The target is endoribonuclease L-PSP from Lysinibacillus.

Target sequence: MNIEAKIKQLGFDLTNYKRDGNKKFAAIITDIDTIYVSGHAAKYKNELLFPGIVGREVTVSQAKEAMVCALFNCLATVKDEIKSLDNIKSFLHIKCYVAIEDSLYNELPEISDYLTDKLYEIFEEKGTHTRTTVGVNVLPGNTAVEVEMILKILEEIE

Starting binder sequence: MTEREKRMKAFAREVVRERMADLGYEPDEYVAAIFVLPGGRIAVMVLTPTEFIAYEIEFSEDQ

Modelled complex:
Amino acid sequence: MNIEAKIKQLGFDLTNYKRDGNKKFAAIITDIDTIYVSGHAAKYKNELLFPGIVGREVTVSQAKEAMVCALFNCLATVKDEIKSLDNIKSFLHIKCYVAIEDSLYNELPEISDYLTDKLYEIFEEKGTHTRTTVGVNVLPGNTAVEVEMILKILEEIE
Amino acid sequence: MTEREKRMKAFAREVVRERMADLGYEPDEYVAAIFVLPGGRIAVMVLTPTEFIAYEIEFSEDQ
């Protein structure tokens, strides 16, 4: 019994880590040692965590949690592509989008800081990254946050 | 975060530790994200280097 079957036997669900199929573009592209990851929403079991606009339906605290959810979805997509997250060499750039009312502009960097803190917790020094945070009116599917990233993997010499 | 949410997350962290130990993982071999949902539900996402695991936990204040 492989590890996935054992996980399902214990009652766990492996379904929430990869975008389900918009077939018009790729969720991830690898170019030599550079990986481009499409934006991932804060989805859990095919539904959005905390959908809406920060400052209306979504609190700042919920947006911080949604940011970590989106990060985990990106990492799950990367794991499927490179087979192990240990193969990540470094993060080059992370872009964070937040659907947010303009009166909460001071909260934008604090929302994405929650993602940054989680990356350092997971990857320590390898979690160093450049970052852009942008407030927007609305995100696809009414997610409160979305994350895209560019990263490098460890090269293999053949 | 409310005091109830703090208790829910603390409970969930212990459940995660126990379940990951049942799968053979030590605490330094995974990271977890824990989300409090409406109705006393708790969503969990766990990453190891090679696995991504998601599940829900029910919270009760009976204990």

All structures and binding effects here are computed, not measured.

## Trial 1: binder Met45 and Phe52

With tryptophan in place of Met45 and valine in place of Phe52, predicted binding suffers greatly. In the parent sequence, the best design so far, Met45 rests against target Tyr44, Cys69 and Phe72, and Phe52 against target Asn16, Tyr17 and Ala76. The variant has no reliable pose, perhaps because one site is crowded and the other underfilled.

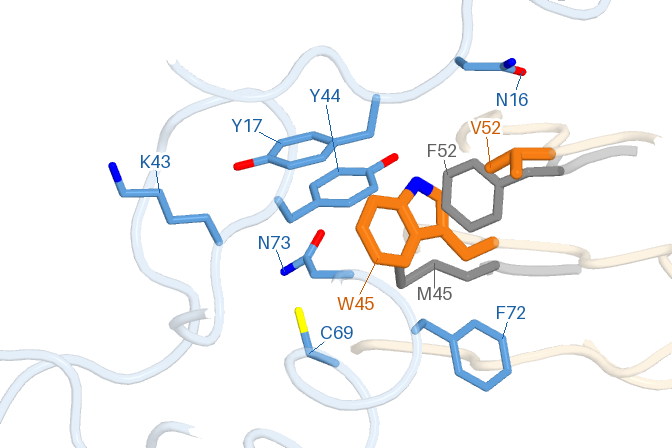
Trp45 and Val52 near target Tyr17, Tyr44 and Phe72, with old side chains gray, new ones orange and target residues blue. Each close-up shows one of several predicted models, with close polar atoms joined by dashes; a bond that most other predictions lack is treated as absent in the text.

## Trial 2: binder Met45 and Phe52

Incorporating histidine in place of Met45 and leucine in place of Phe52 is expected to reduce affinity sharply. The binder cannot be placed with confidence. Histidine brings polarity to a largely nonpolar patch and leucine removes a ring, so either could be responsible.

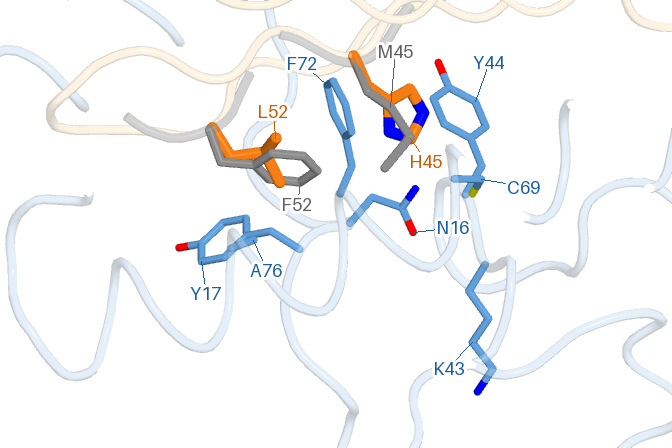
His45 and Leu52, overlaid on the parent pose, near target Tyr17, Tyr44 and Phe72.

## Trial 3: binder Phe52

The model suggests that valine in place of Phe52, alone, leaves affinity lower than before. The pose is uncertain, but valine is probably too short to reach target Tyr17 and Ala76. The milder loss than in trial 1 suggests that Trp45 adds its own penalty.

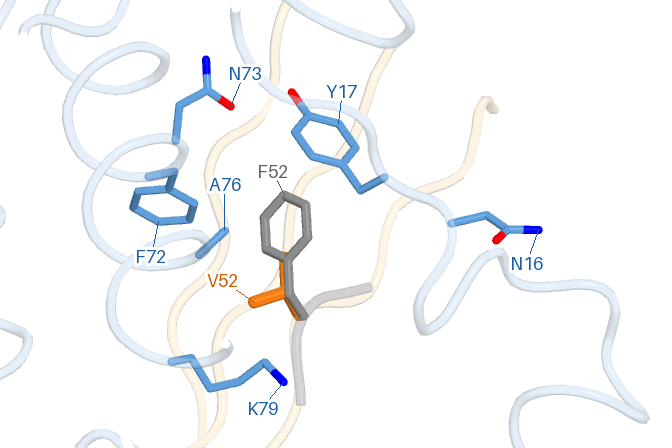
Val52 near target Asn16, Tyr17 and Ala76.

## Trial 4: binder Phe35 and Glu56

With leucine in place of Phe35 and arginine in place of Glu56, modelled binding suffers badly. Phe35 normally covers target Leu49, Glu65 and Cys69, while Glu56 touches target Tyr44. No dependable pose emerges to separate the lost ring from the reversed charge.

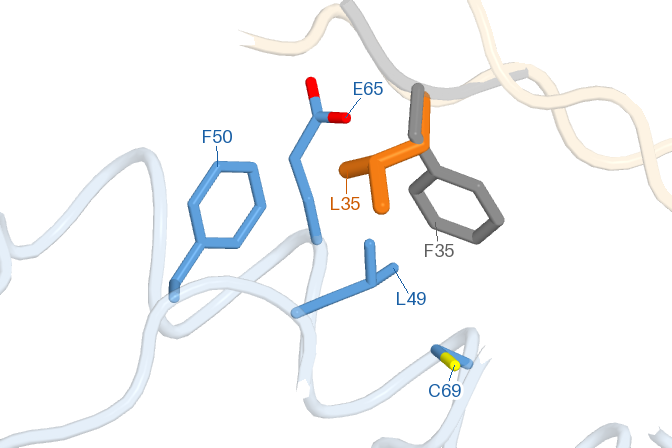
Leu35, overlaid on the parent pose, near target Leu49, Glu65 and Cys69.

## Trial 5: binder Thr50

Incorporating glutamate in place of Thr50 is predicted to reduce affinity. The threonine, in a loop, sits against target Ser84. Glutamate gives up that contact and brings a negative charge near target Asp86, which probably repels it.

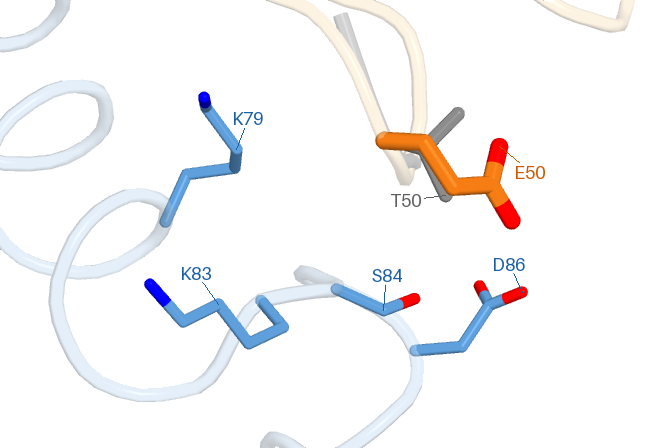
Glu50 near target Ser84 and Asp86.

## Trial 6: binder Phe35 and Glu51

The model suggests that arginine in place of Phe35 with methionine in place of Glu51 leaves affinity far lower. The binding arrangement is unresolved. Removing Glu51 should ease repulsion from target Glu4, so a charge replacing the ring beside target Leu49 and Cys69 is the likelier, though untested, cause.

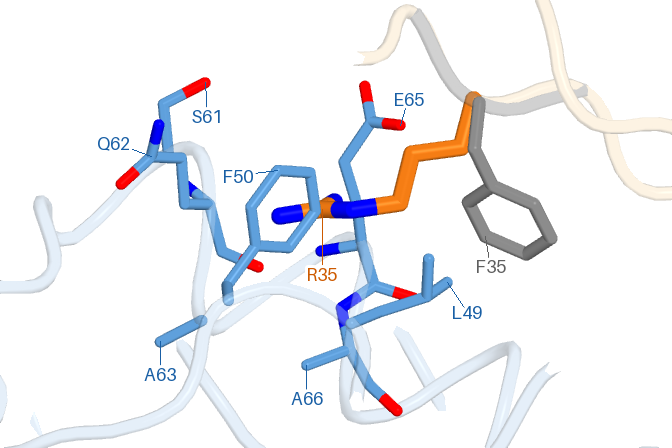
Arg35, overlaid on the parent pose, near target Leu49, Phe50 and Glu65.

## Trial 7: binder Met45 and Ala54

With leucine in place of Met45 and isoleucine in place of Ala54, predicted binding suffers heavily, and no trustworthy pose remains. Branched leucine may fit poorly where flexible methionine lies, or isoleucine may disturb the backbone hydrogen bond from position 54 to target Asp13.

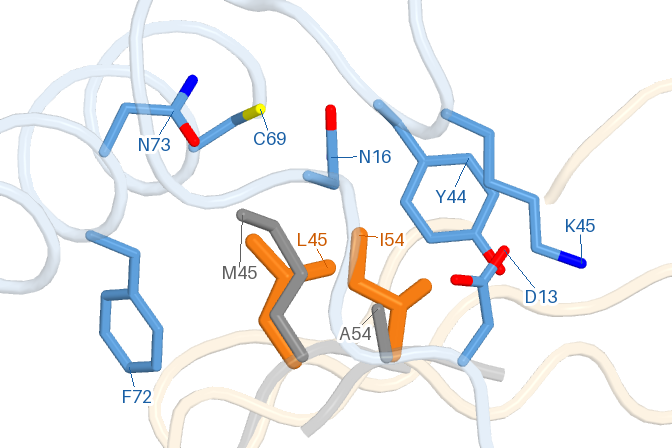
Leu45 and Ile54, overlaid on the parent pose, near target Asp13, Tyr44 and Phe72.

## Trial 8: binder Leu23 and Ala54

Incorporating alanine in place of Leu23 and lysine in place of Ala54 is expected to reduce affinity. Leu23 reaches from the binder's helix to target Lys6, Ile7, Leu10 and Phe12, whereas alanine holds no lasting contact. Lys54 meets target Tyr44 but loses the backbone bond to Asp13, and binder Ile53 leaves target Ile7. Either swap could be costly.

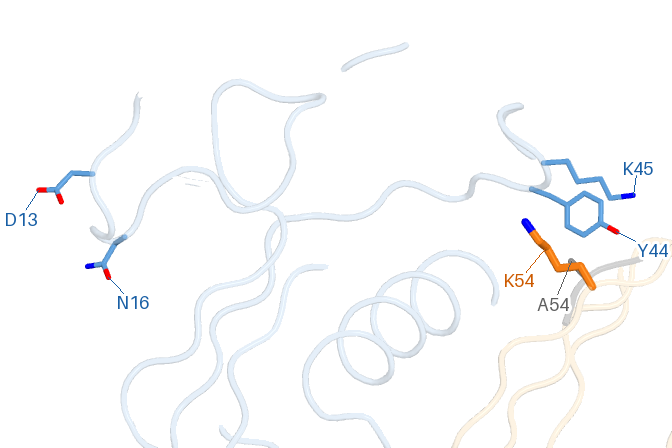
Lys54 near target Asp13, Tyr44 and Lys45.

## Trial 9: binder Ile53 and Tyr55

The model suggests that phenylalanine in place of Ile53 with methionine in place of Tyr55 leaves affinity higher than before. Position 53 still meets target Ile7 and Phe12, and position 55 keeps Phe12 and its backbone hydrogen bond to target Tyr44. Binder Glu56 stops packing against Tyr44. These contacts do not explain the gain, though the pair may fit more snugly. Both swaps enter the parent sequence.

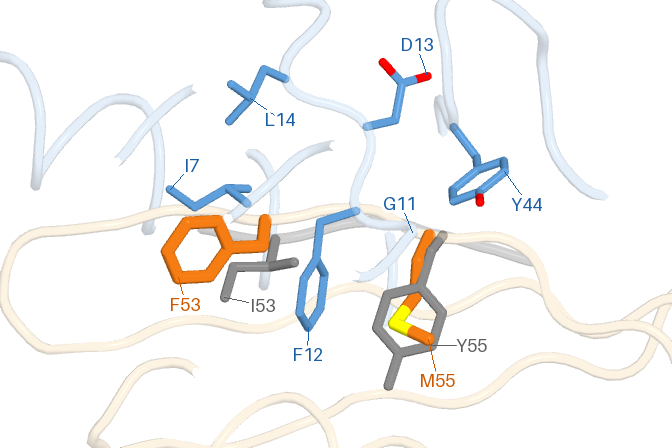
Phe53 and Met55 near target Ile7, Phe12 and Tyr44.

## Trial 10: binder Phe52

With tryptophan in place of Phe52, computed binding suffers severely. The larger ring keeps target Ala76 but trades Tyr17 for the more polar Thr15 and Asn16. Since valine also fares poorly, the site seems to favor a side chain of phenylalanine's size.

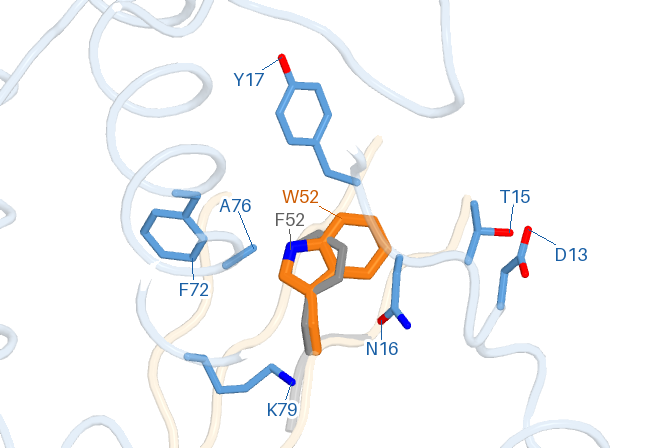
Trp52 near target Thr15, Asn16, Tyr17 and Ala76.

## Trial 11: binder Leu47

Incorporating arginine in place of Leu47 is predicted to reduce affinity greatly. Leucine nestles against target Phe72 and Leu75, a greasy surface that would poorly accommodate a charge. This is an inference, as the variant settles into no convincing pose.

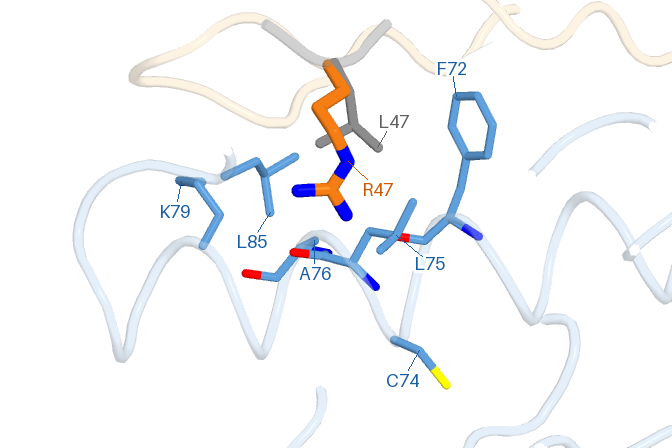
Arg47, overlaid on the parent pose, near target Phe72 and Leu75.

## Trial 12: binder Phe53 and Ala54

The model suggests that tyrosine in place of Phe53 with glutamate in place of Ala54 raises affinity. Tyr53 retains target Ile7 and Phe12. Glu54 keeps the backbone bond to target Asp13, reaches Tyr17, Tyr44 and Lys45, and hydrogen-bonds to the Lys45 backbone. That reach may outweigh binder Met45 losing target Tyr44, although neither swap is tested alone. Both carry forward.

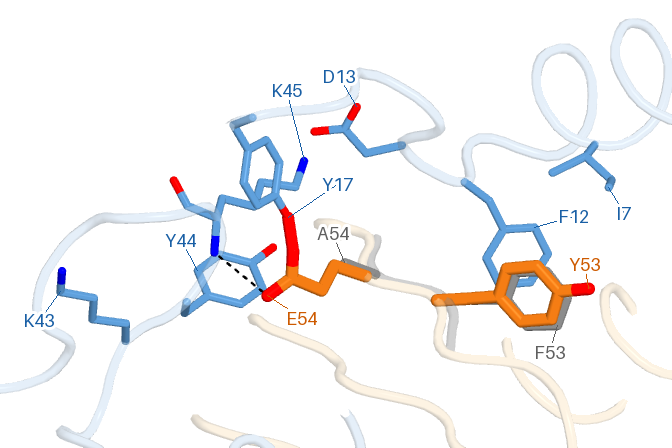
Tyr53 and Glu54 near target Phe12, Asp13, Tyr44 and Lys45.

## Trial 13: binder Leu23 and Met55

With glutamine in place of Leu23 and phenylalanine in place of Met55, predicted binding suffers. Both positions lose target Phe12, and Gln23 also loses Ile7, keeping only Leu10. Binder Tyr53 gains target Leu14, but binder Arg19 and Asp22 release target Leu10, and the backbone bond from Glu54 to target Asp13 disappears. The pair seems to loosen this whole edge.

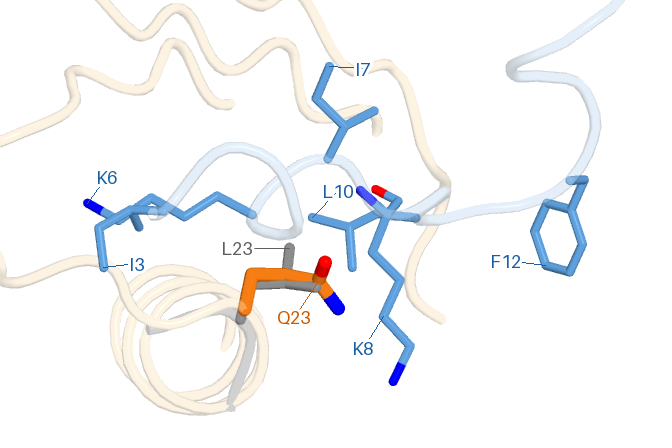
Gln23 near target Ile7, Leu10 and Phe12.

## Trial 14: binder Leu47

Incorporating methionine in place of Leu47 is expected to reduce affinity. Methionine keeps target Phe72 and Leu75 and adds Ala76 and Leu85, so the contacts do not account for the loss. Leucine's compact, less flexible shape may fit better.

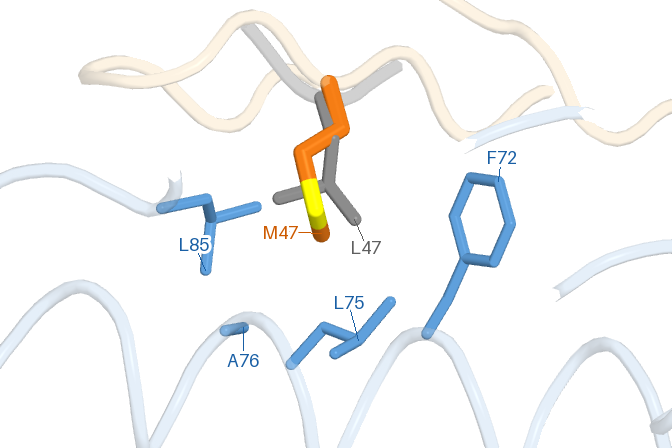
Met47 near target Phe72, Leu75, Ala76 and Leu85.

## Trial 15: binder Glu56

The model suggests that aspartate in place of Glu56 leaves affinity higher. Glutamate offers only a backbone hydrogen bond to target Tyr44. Aspartate keeps it, adds packing and further hydrogen bonding to Tyr44, and forms a salt bridge with target Lys45, so the shorter chain apparently positions the charge better. Binder Leu37 also gains target Phe50, and Met45 regains target Tyr44. Asp56 joins the parent sequence.

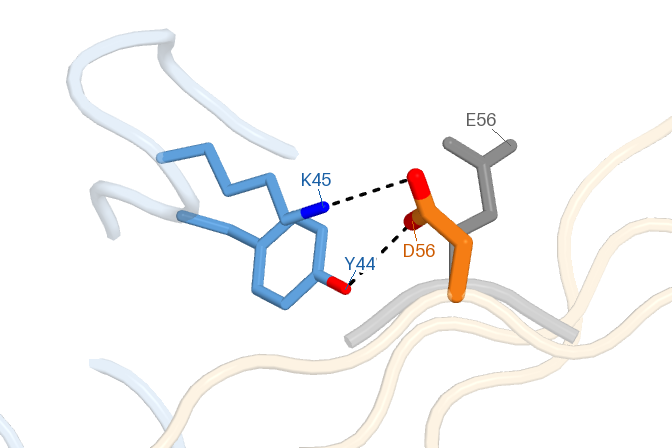
Asp56 near target Tyr44 and Lys45.

## Trial 16: binder Glu54

With glutamine in place of Glu54, modelled binding improves. Glutamate's charge lies close to the like-charged target Asp13. Neutral glutamine probably relieves that repulsion while preserving the backbone bond to Asp13, the packing against target Tyr44 and Lys45, and the bond to the Lys45 backbone. Binder Tyr53 also gains target Leu14. The swap is kept.

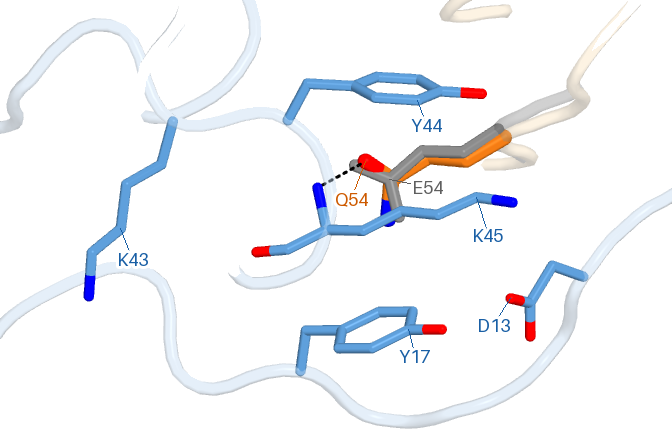
Gln54 near target Asp13, Tyr44 and Lys45.

## Trial 17: binder Ala33 and Glu51

Incorporating glycine in place of Ala33 and aspartate in place of Glu51 is predicted to reduce affinity. Without alanine's methyl group, position 33 only grazes target Phe72, and glycine may also loosen the strand. Either acid at 51 merely brushes target Lys79, making glycine the likelier cause.

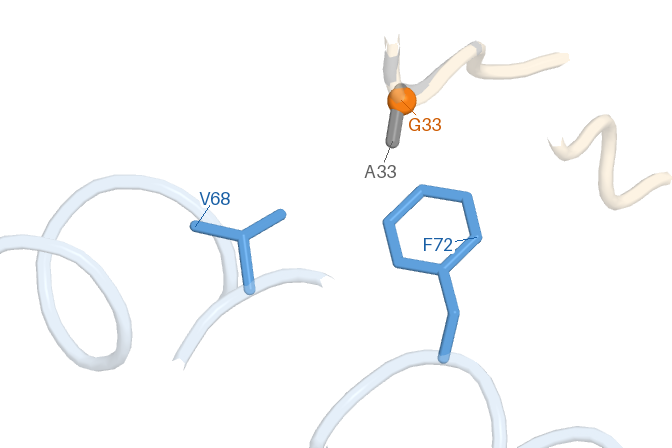
Gly33 near target Val68 and Phe72.

## Trial 18: binder Ala33 and Leu37

The model suggests that valine in place of Ala33 with glutamate in place of Leu37 leaves affinity much lower. No credible pose is found. Valine may crowd target Phe72, while glutamate puts a charge where leucine meets target Leu49 and Phe50. Their effects cannot be separated.

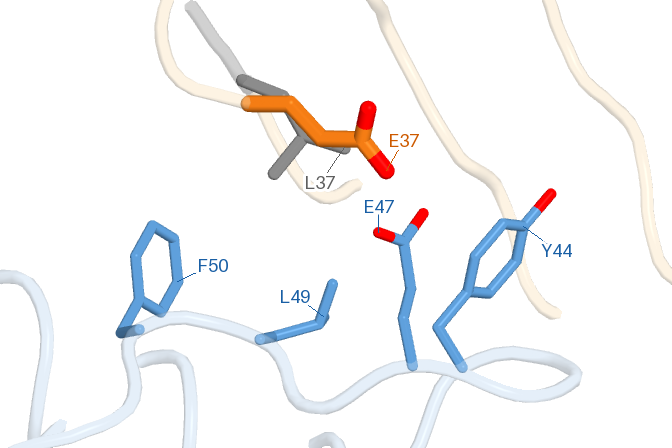
Glu37, overlaid on the parent pose, near target Glu47, Leu49 and Phe50.

## The resulting design

The best design comes from trial 16 and differs from the start by Tyr53, Gln54, Met55 and Asp56. It is predicted to bind far better, with a confidently modelled interface.

Final binder sequence: MTEREKRMKAFAREVVRERMADLGYEPDEYVAAIFVLPGGRIAVMVLTPTEFYQMDIEFSEDQ

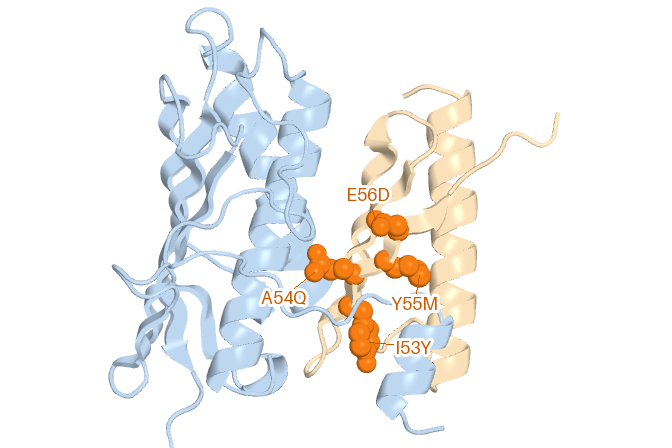
The final complex, with the target pale blue, the binder pale orange and side chains that differ from the start as orange spheres.

## What this target wants

The predictions favor a nonpolar binder sheet over target Leu49, Phe50, Cys69, Phe72, Leu75 and Ala76. Leucine at binder position 47 and phenylalanine at 52 beat every replacement tested alone. Small Ala33, aromatic Phe35, aliphatic Leu37 and flexible Met45 also appear worth keeping, though each is changed only alongside another swap.

Around target Ile7, Leu10 and Phe12, the predictions favor Leu23, an aromatic ring at binder position 53 and methionine at 55, again on evidence from paired swaps. The polar end of the strand suits neutral glutamine at 54, with its backbone bonded to target Asp13, and short, acidic aspartate at 56, facing target Tyr44 and Lys45. Salt bridges from binder Lys9 and Arg41 to target Glu65 and Glu47 are modelled but untested.

The predictions argue against charges on the nonpolar face, acids beside target Asp13 or Asp86, and either valine or tryptophan at binder position 52. Touching more target residues does not by itself raise predicted affinity.